# Side-chain substitutions in an antibody against a Halorubrum MarR regulator

Target, a MarR family transcriptional regulator from Halorubrum: MTQPFSLDEVVDIVATHEPVTAEDVDEHINLNEIELQQVENLLTIAEERGRVLKVNGKFWVMRIGKYADDIQ

Starting antibody Fv: VH: QVQLQQSDAELVKPGASVKISCKASGYTDGRTAMHWVKQKPEQGLEWIGYIVILFGVAKYNEKFKGKATLTADKSSSTAYMQLNSLTSEDSAVYFCKMGDKGYWGQGTTLTVSS VL: DIVMTQSQKFMSTSLGNRVSVTCKASQNIDDELAWFQQKPGQSPKTLIYSASIRASGVPDRFTGSGSGTDFTLTINNVQSEDLAEYFCQQENLFYWTFGGGTKLEIK

Backbone model:
Amino acid sequence: MTQPFSLDEVVDIVATHEPVTAEDVDEHINLNEIELQQVENLLTIAEERGRVLKVNGKFWVMRIGKYADDIQ
Amino acid sequence: QVQLQQSDAELVKPGASVKISCKASGYTDGRTAMHWVKQKPEQGLEWIGYIVILFGVAKYNEKFKGKATLTADKSSSTAYMQLNSLTSEDSAVYFCKMGDKGYWGQGTTLTVSS
Amino acid sequence: DIVMTQSQKFMSTSLGNRVSVTCKASQNIDDELAWFQQKPGQSPKTLIYSASIRASGVPDRFTGSGSGTDFTLTINNVQSEDLAEYFCQQENLFYWTFGGGTKLEIK
Repeated sequence: MTQPFSLDEVVDIVATHEPVTAEDVDEHINLNEIELQQVENLLTIAEERGRVLKVNGKFWVMRIGKYADDIQ
Repeated sequence: QVQLQQSDAELVKPGASVKISCKASGYTDGRTAMHWVKQKPEQGLEWIGYIVILFGVAKYNEKFKGKATLTADKSSSTAYMQLNSLTSEDSAVYFCKMGDKGYWGQGTTLTVSS
Repeated sequence: DIVMTQSQKFMSTSLGNRVSVTCKASQNIDDELAWFQQKPGQSPKTLIYSASIRASGVPDRFTGSGSGTDFTLTINNVQSEDLAEYFCQQENLFYWTFGGGTKLEIK
């Protein structure tokens, strides 16, 4: 009945450990196989919203907002 | 300090294509998106899309799919925007911008005239 | 798409005054809003990002405030070099949209 994970939490894990697979993200949150599908769904949403990039089967954080470099 | 240098102004005829460049110099690993923005005289701004130079991955505003093509050369830290099938509606100043916090390029004026 | 509205196209003020430029988003964008200044014939200059954080080199007389849908750029102690157009920009969906701009005149 509880929400196991949020979009923001998945993106934070990607930002911390990039580049990562969905399986790598799942291992960091210590969830079962049902949760892997949920992680995959959240990563798809994150990609669609421009929060992560999928390159050669691995995810990288989009460098925007709090993940931006201070290149000024 | 990152600086963005765009290619020179273009005067072209309707139906032609043009390729505008934006070279990033200074510290950059190519991971920050290079955005492209259109500004018509005395009007607002429109977001065209971005490219992540390191990966060559681009995303487009639907309005500009088919009109604009974004490419990059990571060895020279240069982003390119090609505009096809030009009409007078494409006459504008085009800017590149690095990320949400970064610098704007100086702009490239495109004039489409017969 | 998220529509950004700057309801005032023109504003006029005097040197030393305080002026506020407003921007309204068509839906909640949290604090994912930038302000930039553009002087005639020049490229834009980023003033504020994340609604309230000044970019490097921007005088502290420029302040940004607001969150959600209603945002304000305040210019205190207006100087002659502040003659420019001011734009808001949203970045909430990583798909940029811009306000229509507000031209500031200094009389």

The site includes the target's helical Glu47 to Arg49, a hydrophobic strand surface at Leu53, Val55 and Trp60, loop residue Glu18, and the stretch from Met62 to Gln72. Numbering runs sequentially along each chain, not by an antibody convention. All structures and binding changes are computed predictions, unconfirmed by measurement. Each variant is compared with the baseline, the best design so far.

## Heavy-chain Tyr103→Arg and light-chain Phe94→Leu

Following Tyr103→Arg and Phe94→Leu, the antibody is predicted to bind more strongly. Position 103 largely withdraws from target Gln72. Leu94 only grazes target Glu48 to Gly50, whereas phenylalanine lay against Gly50, Arg51 and Ile64. Heavy-chain Val2 newly meets target Ile71, but the contacts do not readily explain the gain. This variant becomes the baseline.

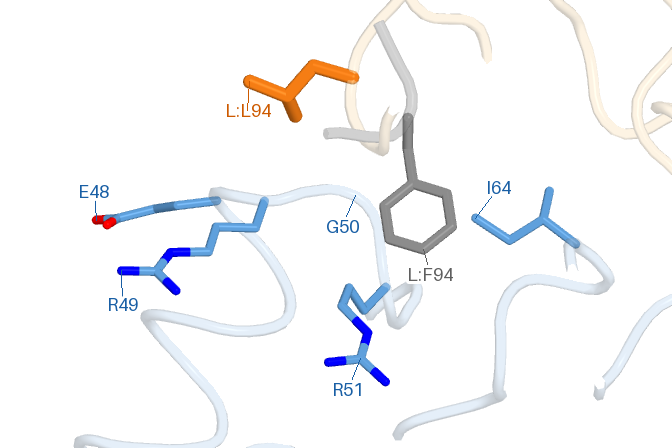
Light-chain Phe94→Leu near target Glu48 to Arg51 and Ile64, with the old side chain gray, the new one orange and target residues blue. Only one of the repeated predictions is pictured each time, with dashes for its possible hydrogen bonds; the description keeps to bonds found in a majority of the models.

## Heavy-chain Phe55→Tyr and light-chain Ala55→Val

In this variant, the modelled interaction is greatly weakened. Tyrosine still covers target Leu53, Val55 and Trp60, and the light-chain position still only brushes Gln72. Heavy-chain Arg31, however, loses its hydrogen bond to the target's Val61 backbone. The added hydroxyl may suit this hydrophobic surface poorly. The baseline stands.

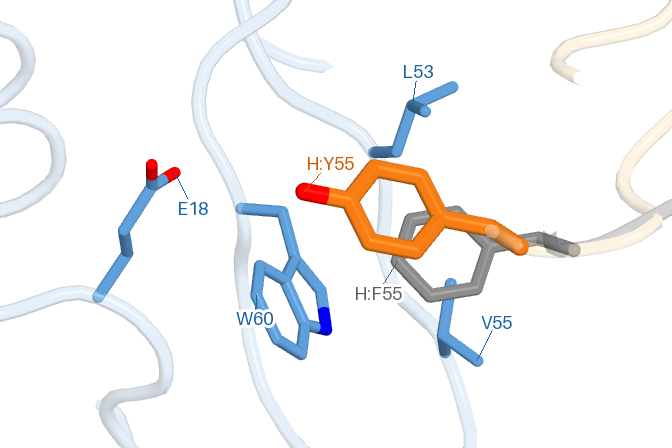
Heavy-chain Phe55→Tyr with target Glu18, Leu53, Val55 and Trp60.

## Heavy-chain Phe55→Asp and light-chain Leu93→Trp

Phe55→Asp with Leu93→Trp is expected to lower affinity sharply, and no reliable complex emerges. Aspartate would put a charge on the target's hydrophobic strands, while tryptophan adds bulk where leucine met target Arg51. Either could be responsible, and both are dropped.

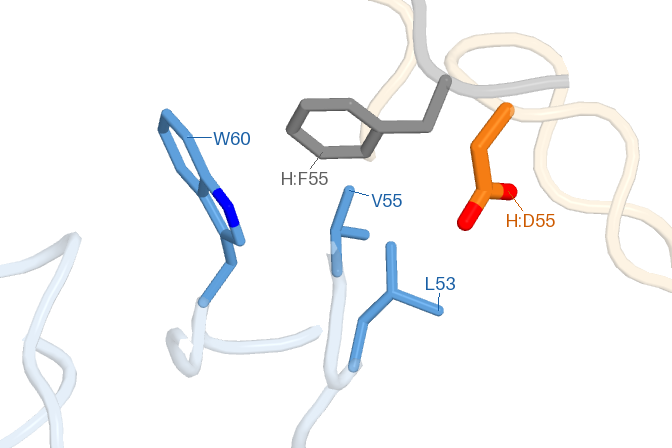
Heavy-chain Phe55→Asp with target Leu53, Val55 and Trp60.

## Heavy-chain Met98→Leu and light-chain Ala55→Phe

Following Met98→Leu and Ala55→Phe, predicted binding is about as strong as before. Leucine preserves methionine's hydrophobic contact with target Ile71, and phenylalanine rests against Gln72, which alanine scarcely reached. The extra contact brings no clear benefit, so neither is kept.

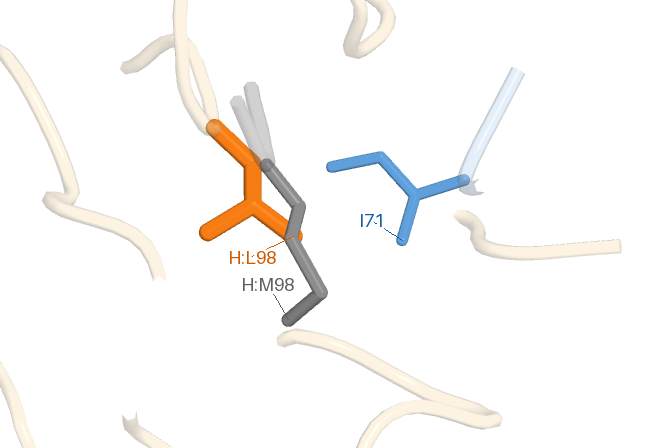
Heavy-chain Met98→Leu beside target Ile71.

## Heavy-chain Arg31→Tyr and Lys101→Tyr

In this double-tyrosine variant, the predicted interaction is far weaker, with no dependable binding geometry. Arg31 had formed a salt bridge with target Glu18, hydrogen-bonded to the Val61 backbone and lain against Trp60 and Arg63. Lys101 had contacted target Ala68. Losing the salt bridge is a plausible cause, though not an isolated one. The baseline is unchanged.

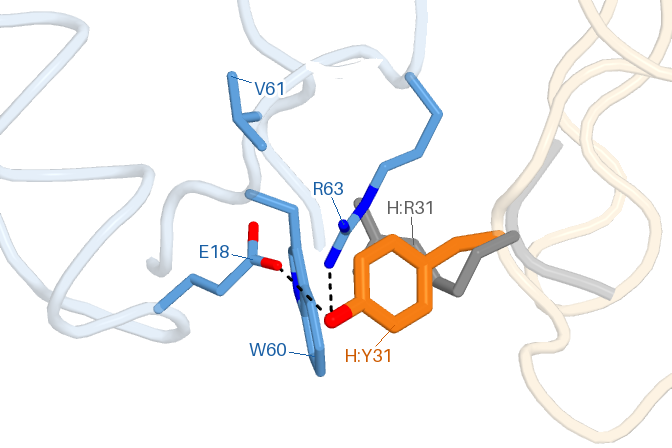
Heavy-chain Arg31→Tyr with target Glu18, Trp60, Val61 and Arg63.

## Heavy-chain Asp100→Gln and Gly102→Pro

Asp100→Gln with Gly102→Pro is expected to lower affinity. Glutamine touches target Ile64 but gives up aspartate's hydrogen bond to the Gly65 backbone. Position 102 loses its faint contact with target Ile71, and heavy-chain Val2 and Met98 also leave that residue, perhaps because proline reshapes the loop. The pair is discarded.

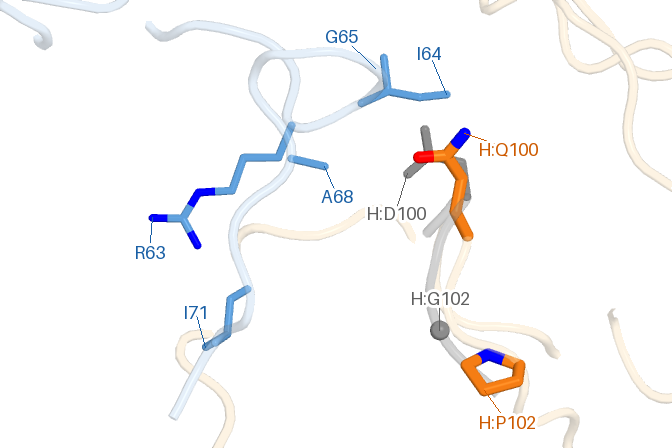
Heavy-chain Asp100→Gln and Gly102→Pro with target Ile64, Gly65 and Ile71.

## Light-chain Ser56→Thr

Following Ser56→Thr, the antibody is predicted to bind about as strongly as before. Threonine retains serine's packing and backbone hydrogen bond with target Gln72, and adds further hydrogen bonding. Such bonds at a chain end may be worth little when water competes. Serine stays.

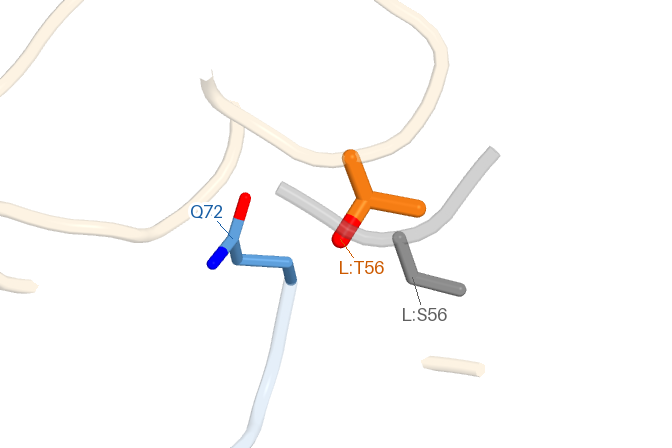
Light-chain Ser56→Thr beside target Gln72.

## Heavy-chain Ala33→Pro and light-chain Asn92→Phe

In this variant, the modelled interaction is strengthened. Alanine hardly reached target Met62, whereas proline's nonpolar ring sits against Met62 and Ile64. Asparagine had no stable partner, but Phe92 lies against target Arg49 and hydrogen-bonds to it through the backbone. Heavy-chain Asp100 and Lys101 also gain contacts at target Ile64 and Gly65, respectively. Both substitutions plausibly help, and both enter the baseline.

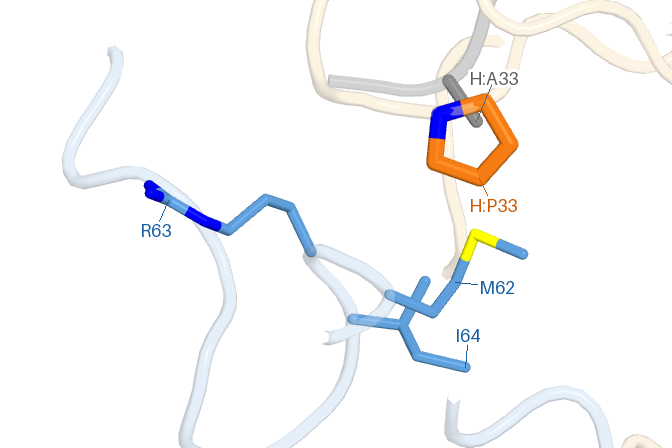
Heavy-chain Ala33→Pro with target Met62, Arg63 and Ile64.

## Light-chain Glu32→Asp

Glu32→Asp is expected to leave affinity essentially intact. The shorter acid still forms the salt bridge with target Arg49, suggesting that either length serves. Light-chain Leu94 gains contact with target Met62 and Ile64 without evident benefit. Glutamate is retained.

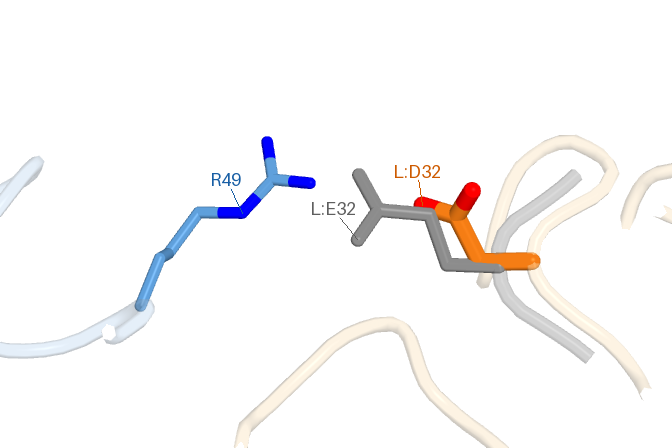
Light-chain Glu32→Asp beside target Arg49.

## Heavy-chain Phe55→Arg and light-chain Phe92→Lys

Following Phe55→Arg and Phe92→Lys, predicted binding is much weaker, and the antibody finds no convincing placement. Arginine would bring charge onto target Leu53, Val55 and Trp60, and lysine would face the like-charged target Arg49. Both look unfavorable, and the baseline keeps its rings.

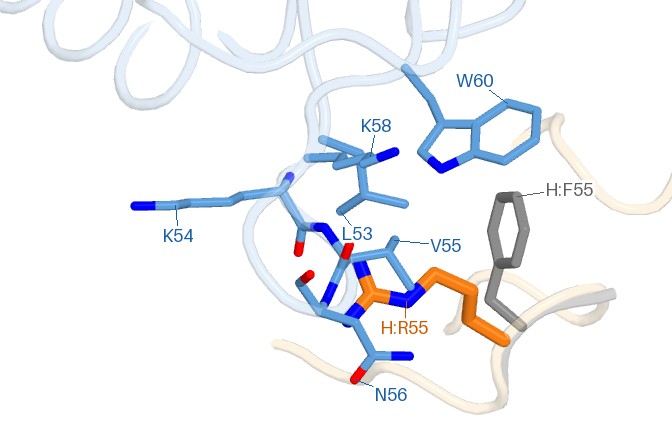
Heavy-chain Phe55→Arg, laid onto the earlier design's pose, near target Leu53, Val55 and Trp60.

## Heavy-chain Val52→Phe and Lys101→Arg

In this variant, the computed interaction is weakened. Phe52 keeps valine's contact with target Leu53 and reaches Met62. Arg101 stays against target Gly65 but lacks lysine's hydrogen bond to its backbone, and heavy-chain Thr32 loses its bond to target Asp69. These polar losses may outweigh the added packing. Neither substitution is carried forward.

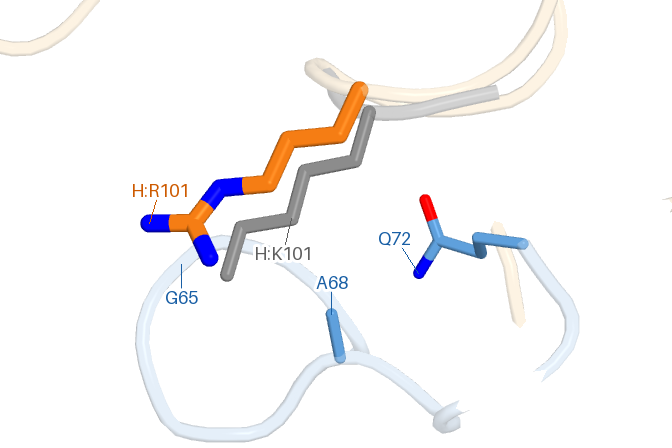
Heavy-chain Lys101→Arg with target Gly65, Ala68 and Gln72.

## Heavy-chain Thr32→Asp and Phe55→Tyr

Thr32→Asp with Phe55→Tyr is expected to lower affinity greatly. Threonine's hydrogen bond to target Asp69 gives way to two neighboring negative charges, and heavy-chain Lys101 leaves target Gly65. Tyrosine again keeps phenylalanine's partners. Repulsion is a likely contributor, but tyrosine's presence in an earlier large loss makes it suspect too. The baseline holds.

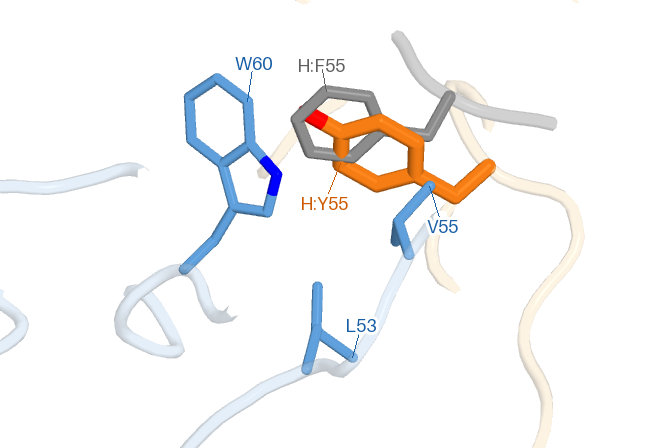
Heavy-chain Phe55→Tyr with target Leu53, Val55 and Trp60.

## Light-chain Leu94→Phe

Following Leu94→Phe, the antibody is predicted to bind more strongly. The backbone-to-backbone hydrogen bond with target Glu48 persists, and the ring adds packing on that residue. Light-chain Leu93 also reaches Glu48, and light-chain Asp30 gains a salt bridge with target Arg49. The restored phenylalanine, now in different surroundings, appears to seat the light chain better against the helix. It joins the baseline.

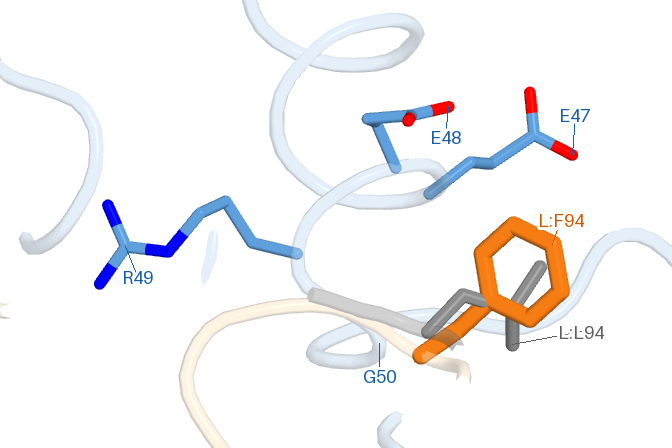
Light-chain Leu94→Phe with target Glu47 to Gly50.

## Heavy-chain Asp100→Lys and light-chain Leu93→Ala

In this variant, the predicted interaction is weakened. Lysine loses aspartate's packing on target Ile64 and its bond to the Gly65 backbone. Alanine no longer reaches target Glu48 and Arg49. A new salt bridge between heavy-chain Lys101 and target Asp70 apparently cannot compensate, and the pair is set aside.

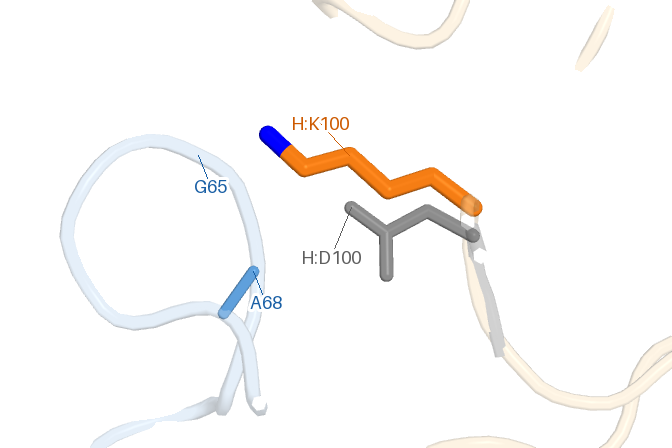
Heavy-chain Asp100→Lys, with the old binder laid onto the new pose, near target Gly65 and Ala68.

## Heavy-chain Tyr27→Phe and light-chain Phe94→Leu

Tyr27→Phe with Phe94→Leu is expected to lower affinity. Position 27 slips from packing on target Ile71 to a marginal touch. Leu94 keeps the backbone bond to target Glu48, but packing on Glu48 by light-chain residues 93 and 94 disappears, as does the light-chain Asp30 salt bridge. This reverses the gains from Leu94→Phe, although position 27 may share the cost. Both are dropped.

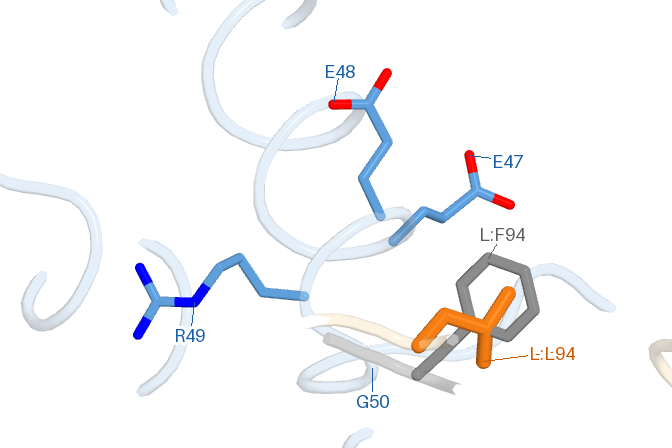
Light-chain Phe94→Leu with target Glu47 to Gly50.

## Heavy-chain Tyr27→Phe and Val57→Arg

Following Tyr27→Phe and Val57→Arg, modelled binding is weaker. Phe27 and heavy-chain Val2 both leave target Ile71. Arginine trades valine's packing on target Leu53 and Val55 for a hydrogen bond to the Lys54 backbone, probably a poor exchange on a hydrophobic surface. The baseline remains.

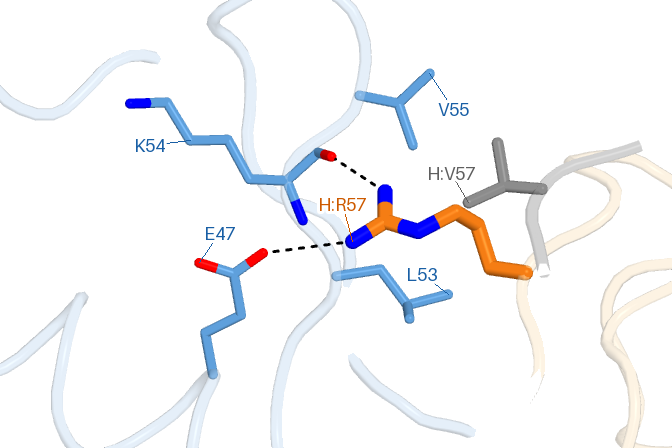
Heavy-chain Val57→Arg with target Glu47 and Leu53 to Val55.

## Heavy-chain Arg31→Leu and Asp100→Met

In this variant, the computed interaction is severely weakened. Leucine still lies against target Trp60 and Arg63, but cannot supply the Glu18 salt bridge or the bond to the Val61 backbone. Methionine abandons target Ile64 and Gly65. Hydrophobic bulk seems a poor replacement for these polar anchors, and neither substitution is kept.

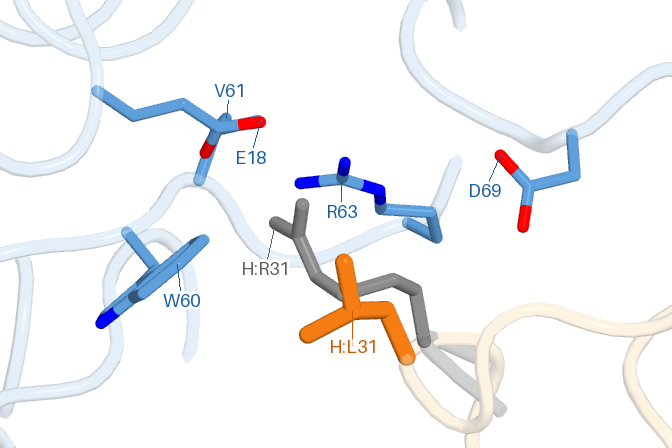
Heavy-chain Arg31→Leu with target Glu18, Trp60, Val61 and Arg63.

## Heavy-chain Met34→Ile and light-chain Leu93→Thr

Met34→Ile with Leu93→Thr is expected to leave affinity roughly intact. Neither residue at position 34 engages the target steadily. Threonine only skims target Glu48 to Gly50, so leucine's packing on Glu48 and Arg49 seems dispensable here. The baseline is retained.

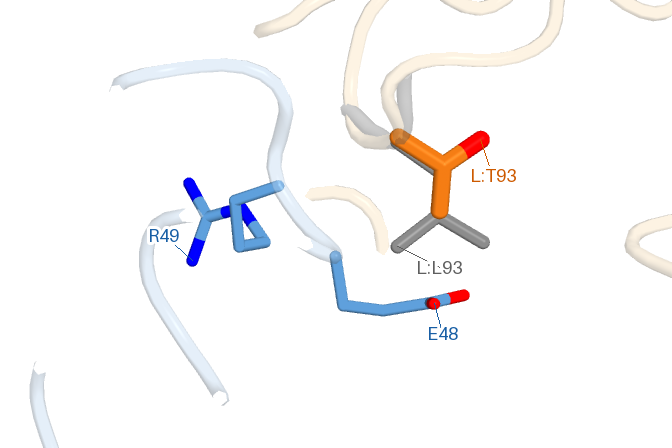
Light-chain Leu93→Thr beside target Glu48 and Arg49.

## The resulting design

The best design is the Leu94→Phe variant: VH: QVQLQQSDAELVKPGASVKISCKASGYTDGRTPMHWVKQKPEQGLEWIGYIVILFGVAKYNEKFKGKATLTADKSSSTAYMQLNSLTSEDSAVYFCKMGDKGRWGQGTTLTVSS VL: DIVMTQSQKFMSTSLGNRVSVTCKASQNIDDELAWFQQKPGQSPKTLIYSASIRASGVPDRFTGSGSGTDFTLTINNVQSEDLAEYFCQQEFLFYWTFGGGTKLEIK

It differs from the start by heavy-chain Ala33→Pro and Tyr103→Arg and light-chain Asn92→Phe. Its predicted binding is much stronger, and its interface is modelled with confidence.

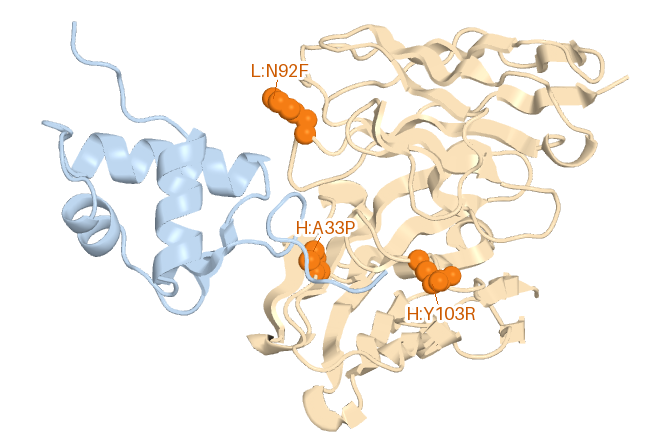
The final complex, with the target pale blue, the binder pale orange and side chains that differ from the start as orange spheres.

## What the target asks of a binder

The predictions favor nonpolar side chains over the target's Leu53, Val55 and Trp60, supplied by heavy-chain Phe55 with Val52 and Val57 alongside. Heavy-chain Pro33 covers target Met62 and Ile64, while Val2, Tyr27 and Met98 gather around target Ile71.

They also favor specific polar partners on the heavy chain: Arg31 for target Glu18 and the Val61 backbone, Thr32 for Asp69, and Asp100 and Lys101 for the Gly65 backbone. On the light chain, acids at 30 and 32 and Phe92 suit target Arg49, while Phe94 suits Glu48. Of these preferences, only Phe94 rests on a gain from a single substitution.

The predictions argue against charge or a hydroxyl at heavy-chain 55, replacing heavy-chain Arg31 or Asp100, and placing an acid beside target Asp69 or a base against Arg49. Extra contacts with target Gln72 are expected to add little.